# Design review: a minibinder for a Gonapodya prolifera glyoxalase-family protein

The starting design was a helical minibinder of 76 residues, set against strands and adjoining loops of the glyoxalase/bleomycin resistance protein/dioxygenase from Gonapodya prolifera. None of these binders was made or assayed; all structures and binding outcomes were computed.

Target sequence, possibly one domain of the protein: MVVGYVCLGTNDLEKAKAFYDELLAPLGGKVVLNTGRGLMYSNGTAEAGFLITTPFDKTLPASPGNGPMVAFKASTRKEAKEIYDKAIALGCKDEGAPGLRGPEGPHAFYGAYFRDLEGNKLCIYKSGPADA

Starting binder: SKRGFVEYLERLARELIRKFRDDPEAVSVFQKALDQLKANADKYTRANLSLVKFAINYYAGQFGKRQARRRAAANQ

The two are predicted to dock like this:
């Protein structure tokens, strides 16, 4: 894995914390450092970190950009759907309902897409066959 | 060792507090990092400490840019 961490912006750190605490908890994600400007999330393993922070340039708001996306890995398809449903209930914009992207099989991809409260595009996914 | 890694990060935070002593926001950021390192020294995994390091260095870069910009403006 070559990615150490990803960094996304927020204009309201307290709202972002409430959202990401709830979104990432089922995936084992928790804050390992809160600087007052940003939050580093970790699942306690060597996997990449997720930093959510207020923008440094105070003349411009944080923005989602065109093209960026962060994908979070779920343990099961059911978990991916549950996290997506939670995100929608929290006010996220839908960007692709949970479902297979391509044929079923041992290499299948089950994905769900939405935008966080800042408009940052996210994916919750499970790679592999249907849940046992 | 993990204890050595925690001690390294505490030293780094202290050095950054000194470096940015004229920037209250920077001091606050690095003081919060130092306090959390001290409070959670026994709880951090080695993987956690790597991410703490990345976060500290991220903000050091950002405040470094601000400090350079302020020094350039003061010379005009």
């Amino acid at each position: 894995m070559v990615v150490g961490y990803v960094c996304l912006g927020t204009n309201d750190l307290e709202k972002a914390k409430a959202f990401y605490d709830e979104l990432l908890a089922p995936l084992g994600g928790k804050v390992v450092l809160n600087t007052g400007r940003g939050l580093m999330y970790s699942n306690g393993t060597a996997e990449a970190g997720f930093l959510i922070t207020t923008p440094f340039d105070k003349t411009l708001p944080a923005s989602p950009g065109n093209g960026p996306m962060v994908a979070f890995k779920a343990s099961t398809r059911k978990e991916a759907k549950e996290i997506y449903d939670k995100a929608i209930a929290l006010g996220c914009k839908d960007e692709g309902a949970p479902g297979l992207r391509g044929p079923e099989g041992p290499h299948a991809f089950y994905g769900a897409y939405f935008r966080d409260l800042e408009g940052n595009k996210l994916c919750i996914y499970k790679s592999g066959p249907a849940d046992a | 060792s993990k204890r050595g890694f925690v001690e390294y990060l505490e030293r780094l935070a202290r050095e950054l507090i000194r470096k940015f002593r004229d920037d209250p926001e920077a001091v606050s950021v690095f003081q919060k990092a130092l306090d959390q390192l001290k409070a959670n020294a026994d709880k951090y995994t080695r993987a956690n400490l790597s991410l703490v390091k990345f976060a500290i260095n991220y903000y050091a870069g950002q405040f470094g840019k601000r400090q350079a910009r302020r020094r350039a403006a003061a010379n005009q």

Binder helix 2 ran along target residues L33 to R37, with its E25 forming salt bridges to target R37 and K58. In the following loop, binder Y44 hydrogen-bonded to the backbone of target V32. Helix 3 crossed the strands, from target S42 and M40 past L51 and T53 to the loop residue F56.

Each trial mutated the best binder so far, called the parent sequence, and was judged against it.

## The rim and the ends of helix 3

Trial 1 combined Q36E, A47L and R66H, and the model found the variant less likely to bind. Binder Q36 had hydrogen-bonded to the backbone of target N34, whereas E36 touched only target L33. L47 added target A46 to its contact with target T45, and H66 stayed on target F56. The lost bond may have been the cost, but the mutations were not separated.

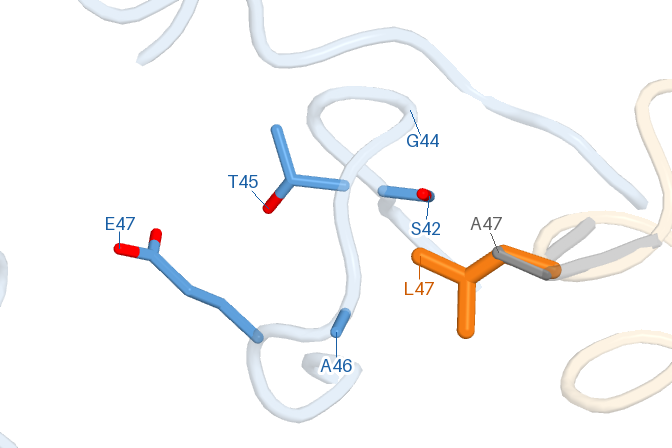
A47L near target G44, T45 and A46, with the old side chain in gray, the new one in orange and target residues in blue. Only one of the repeated predictions is pictured each time, with dashes for its possible hydrogen bonds; the description keeps to bonds found in a majority of the models.

In trial 2, R66K left the predicted chance of binding about the same. Lysine kept the contact with target F56 and avoided arginine's close approach to the positive target residues R37 and K58, suggesting that this repulsion had cost little.

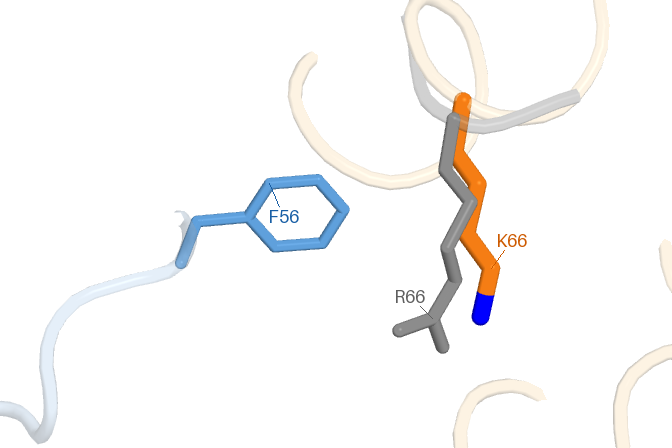
R66K beside target F56.

Trial 3, F54Y, made no clear difference in the model. Phenylalanine had rested on target G4 and Y5, and tyrosine touched only Y5, with no bond to the target from its hydroxyl.

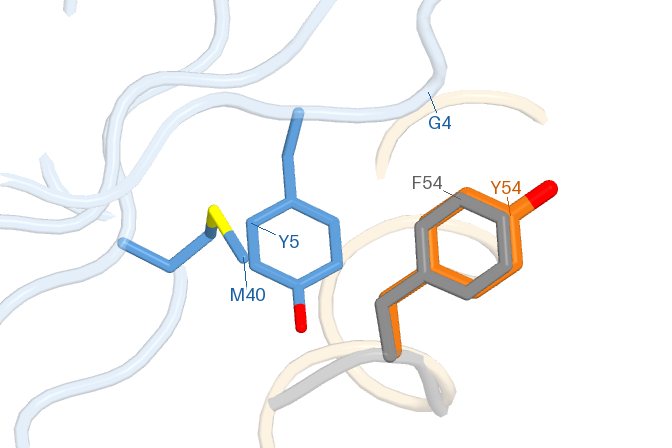
F54Y with target G4, Y5 and M40.

## Around target L33 and across the strands

Trial 4 introduced A33K, which made binding far less likely by the model. Alanine had sat against target L33, and the lysine variant could not be placed reliably on the target. A long, charged side chain probably did not fit where a methyl group had met a leucine.

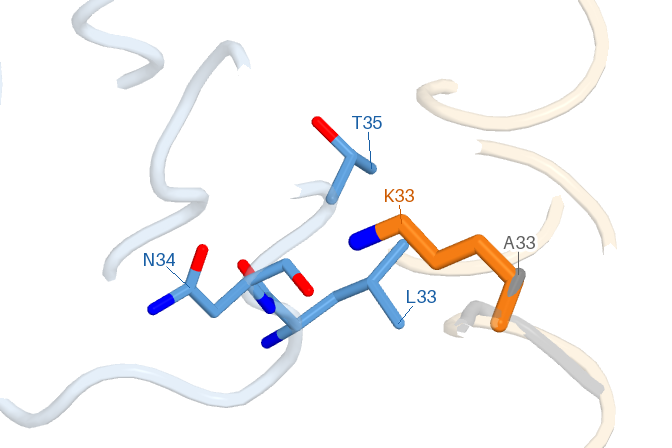
A33K, overlaid on the earlier design's pose, with target L33, N34 and T35.

With N48T, Q62N and R69F, trial 5 was predicted to be about as likely to bind as the parent sequence. Threonine preserved asparagine's contact with target V32 and its hydrogen bond to target S42, and the shorter N62 still reached target F56. Binder R69 had only grazed F56, and F69 found no lasting partner.

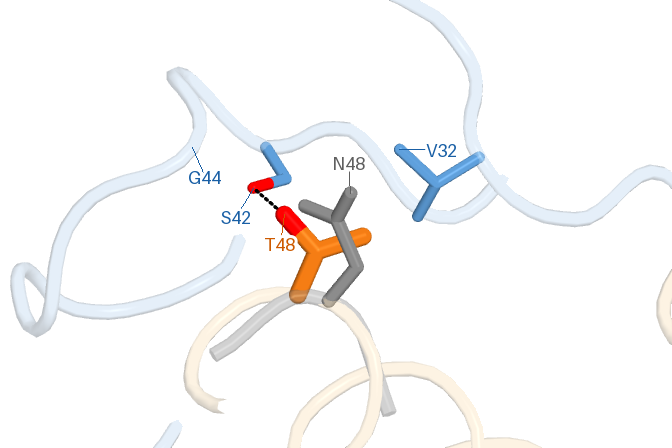
N48T among target V32, S42 and G44.

Trial 6 brought together K32N, A47P and R66E, with little change in the modelled likelihood of binding. N32 exchanged contact with target G36 for a hydrogen bond to the backbone of target T35. P47 spread over target G44, T45 and A46, near the start of helix 3, where proline is usually easiest to accommodate. E66 removed the like-charge pairing but almost lost target F56. Gains and losses may have cancelled.

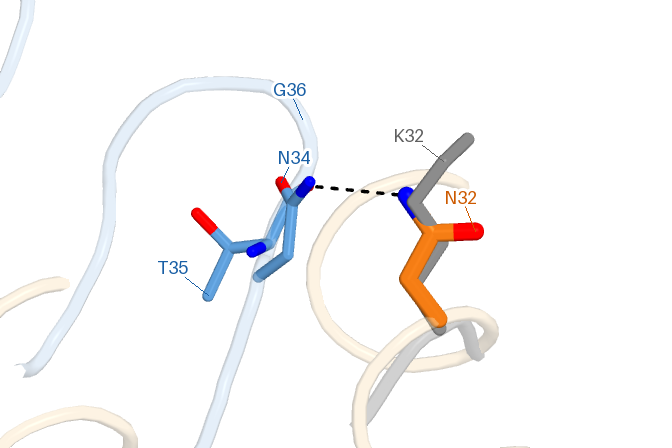
K32N alongside target N34, T35 and G36.

After V52K in trial 7, the design was much less likely to bind, according to the model. Valine had covered target V32 and L33, while the variant had no dependable binding position. The likely cause was a charge forced against this hydrophobic patch.

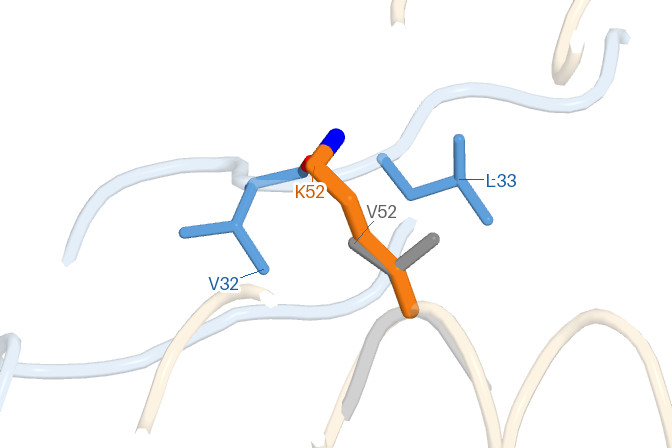
V52K facing target V32 and L33.

Trial 8 carried V52F, F54S and Y58V, and its computed prospects of binding were essentially unchanged. F52 kept target L33 but lost V32, and S54 kept target Y5 but lost G4. V58 left target C7 and T53, retaining L51 and adding Y5. In this combination, neither 54 nor 58 needed a ring. The tolerance of phenylalanine at 52 also suggested that lysine's problem had been charge more than size.

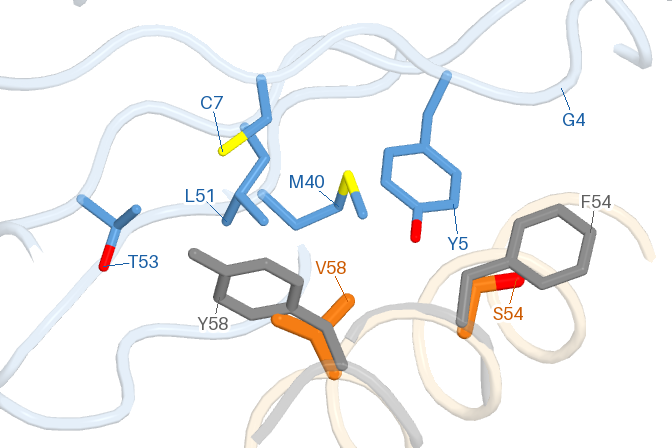
Y58V and F54S with target G4, Y5, C7, L51 and T53.

## Helix 2 and the flanking target loops

Trial 9 tried V29Y, A47M and R66Q, which the model judged far less likely to bind. The original residues had touched target T35, T45 and F56, respectively, and the variant's placement was too uncertain to read new contacts. Because 47 and 66 had accepted other substitutions, crowding by tyrosine at 29 was a reasonable but unproven suspect.

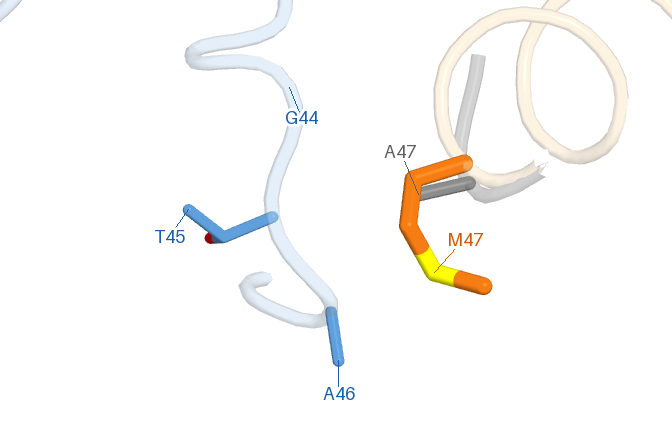
A47M next to target G44, T45 and A46.

R69V, in trial 10, left binding about equally likely in the model. Arginine's faint contact with target F56 disappeared, consistent with a position at the margin of the interface.

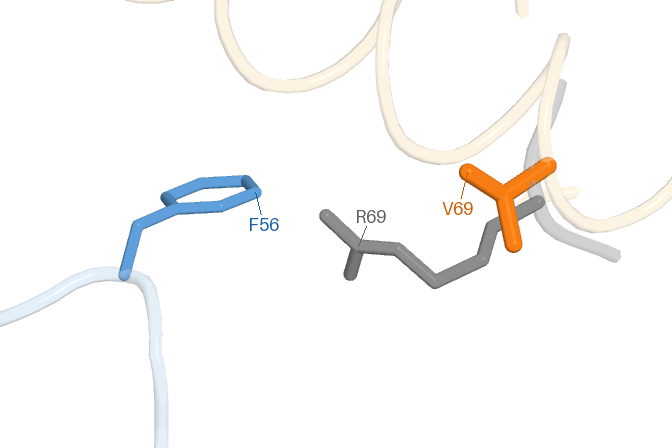
R69V and target F56.

Trial 11 reversed a charge with E25R, and predicted binding became less likely. The salt bridges to target R37 and K58 gave way to a positive side chain near R37, presumably turning attraction into repulsion.

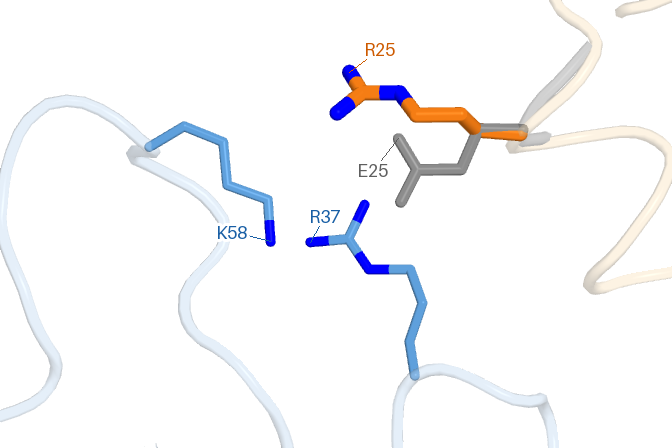
E25R with target R37 and K58.

Trial 12, Q36L, yielded a design far less likely to bind by the model. Glutamine had lain against target L33 and N34 and bonded to the N34 backbone, which a leucine side chain cannot do. No trustworthy complex emerged for inspection, but together with trial 1 the result suggested that the amide mattered.

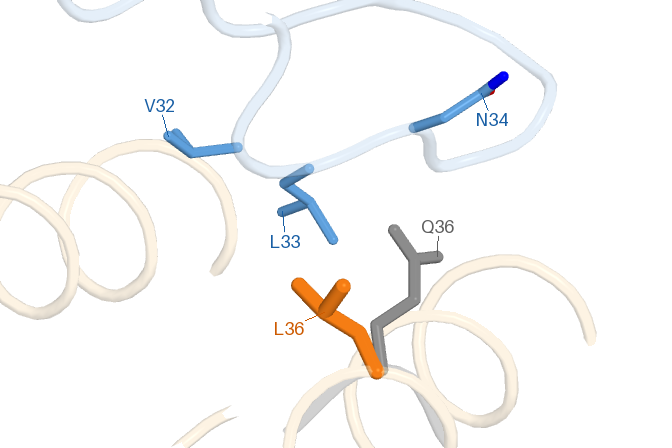
Q36L beside target V32, L33 and N34.

## The surface around target S42 and the basic residues

Trial 13 made the mutation L51V, and the model rated the design far more likely to bind. Valine retained leucine's contacts with target M40, S42 and G49 and added target E47 and A48, while binder S50 also reached E47. The shorter side chain probably let this part of helix 3 settle closer, outweighing the loss of binder Y59's hydrogen bond to the backbone of target G38. This variant replaced the starting design as the parent sequence.

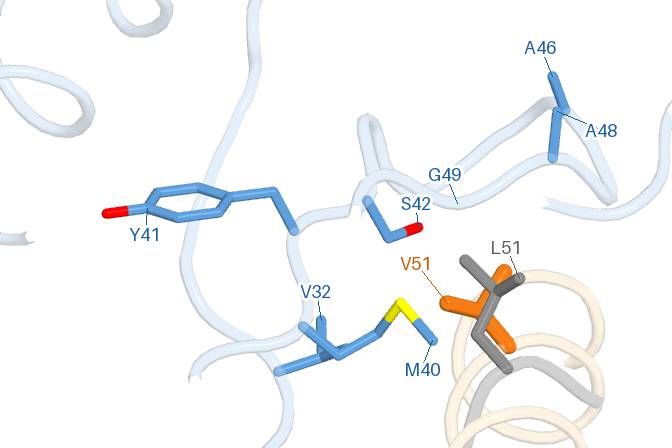
L51V among target M40, S42, A48 and G49.

Trial 14 applied E25R to the new parent sequence and lowered its modelled likelihood of binding. Arginine again gave up the salt bridges to target R37 and K58 and sat near R37, so the preference for glutamate held in both backgrounds.

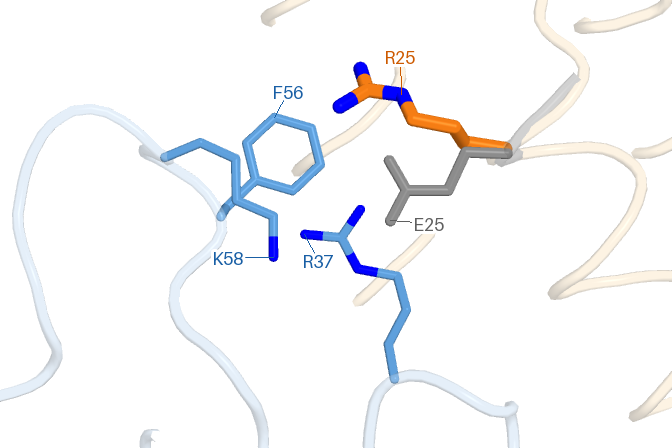
E25R near target R37, F56 and K58.

In trial 15, N48D, F54Y and F63Y together made binding more likely, by the model. D48 kept asparagine's contacts with target V32 and S42, adding a salt bridge to target K30 and a hydrogen bond to the backbone of target G44. Y63 remained on target F56 and gained a hydrogen bond to target R37, while Y54 touched target G4 and Y5 as phenylalanine had. F54Y alone had been neutral earlier, which pointed toward the new polar contacts without isolating either mutation. All three were carried into the parent sequence.

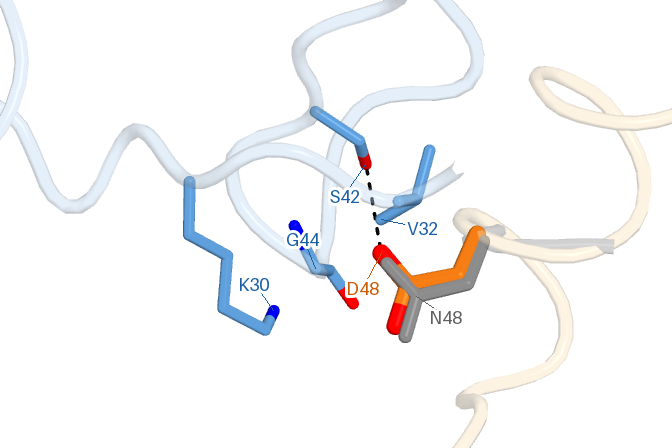
N48D with target K30, V32, S42 and G44.

Trial 16 substituted D48V, leaving the design much less likely to bind in the model. Valine touched target V32 and G44 but lost the salt bridge to K30 and the hydrogen bonds to S42 and G44. Asparagine, threonine and aspartate had all bonded to target S42, so this site appeared to need a polar group as well as a fitting shape.

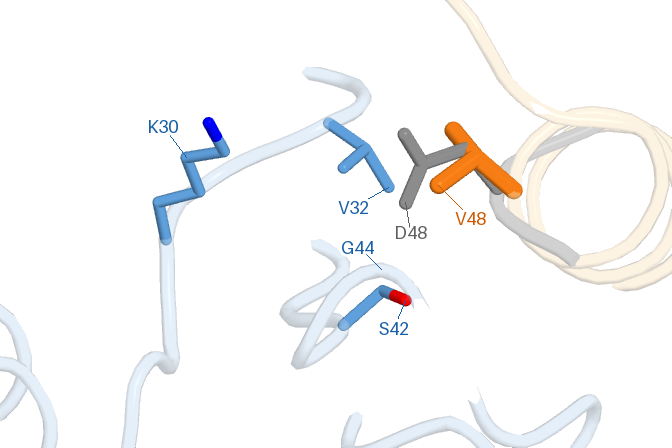
D48V with target K30, V32, S42 and G44.

V51P, in trial 17, gave about the same predicted chance of binding and was not kept. Proline reached the same target residues as valine, and binder S50 gained a hydrogen bond to target E47. Compactness, which proline and valine share, therefore seemed a better explanation of trial 13 than valine's branching.

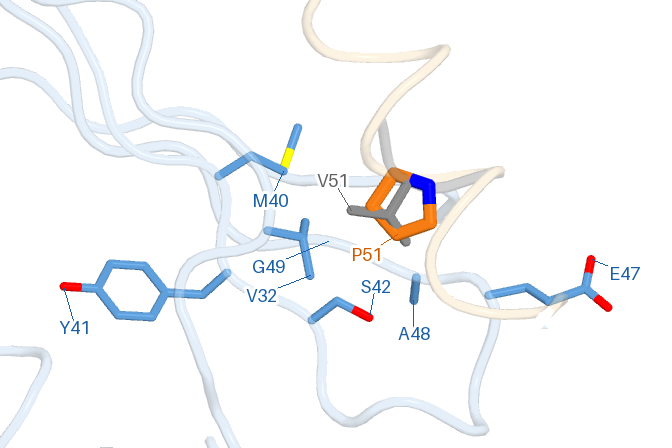
V51P among target M40, S42, E47, A48 and G49.

## The interface as a whole

The best design came from trial 15 and carried N48D, L51V, F54Y and F63Y. By the model, it was far more likely to bind than the starting design, and its interface was predicted with confidence.

Final binder: SKRGFVEYLERLARELIRKFRDDPEAVSVFQKALDQLKANADKYTRADLSVVKYAINYYAGQYGKRQARRRAAANQ

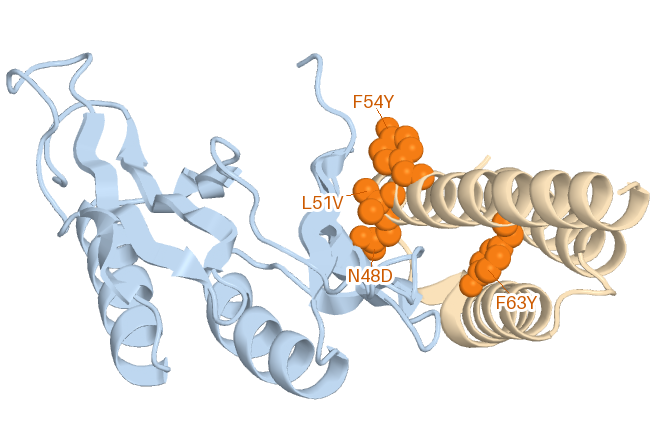
The final complex, with the target in pale blue, the binder in pale orange and side chains changed from the start as orange spheres.

The predictions favor a compact, nonpolar residue at binder position 51, against target M40, S42 and G49, and a short hydrogen-bonding residue at 48, where aspartate also reached target K30. On helix 2, they favor glutamate at 25 for target R37 and K58, and glutamine at 36 for the target N34 backbone. The patch at target V32 and L33 suits alanine at binder 33 and a hydrophobic side chain at 52. Tyrosine at 63 is worth retaining, though its share was not isolated. Binder Y44, A55 and Y59 also contacted the target but were never varied.

Binder positions 54, 66 and 69 offer room for change, as did 32, 47, 58 and 62 within combinations. The predictions argue against lysine at 33 or 52, arginine at 25, nonpolar replacements at 36 or 48 and, less certainly, a bulky ring at 29.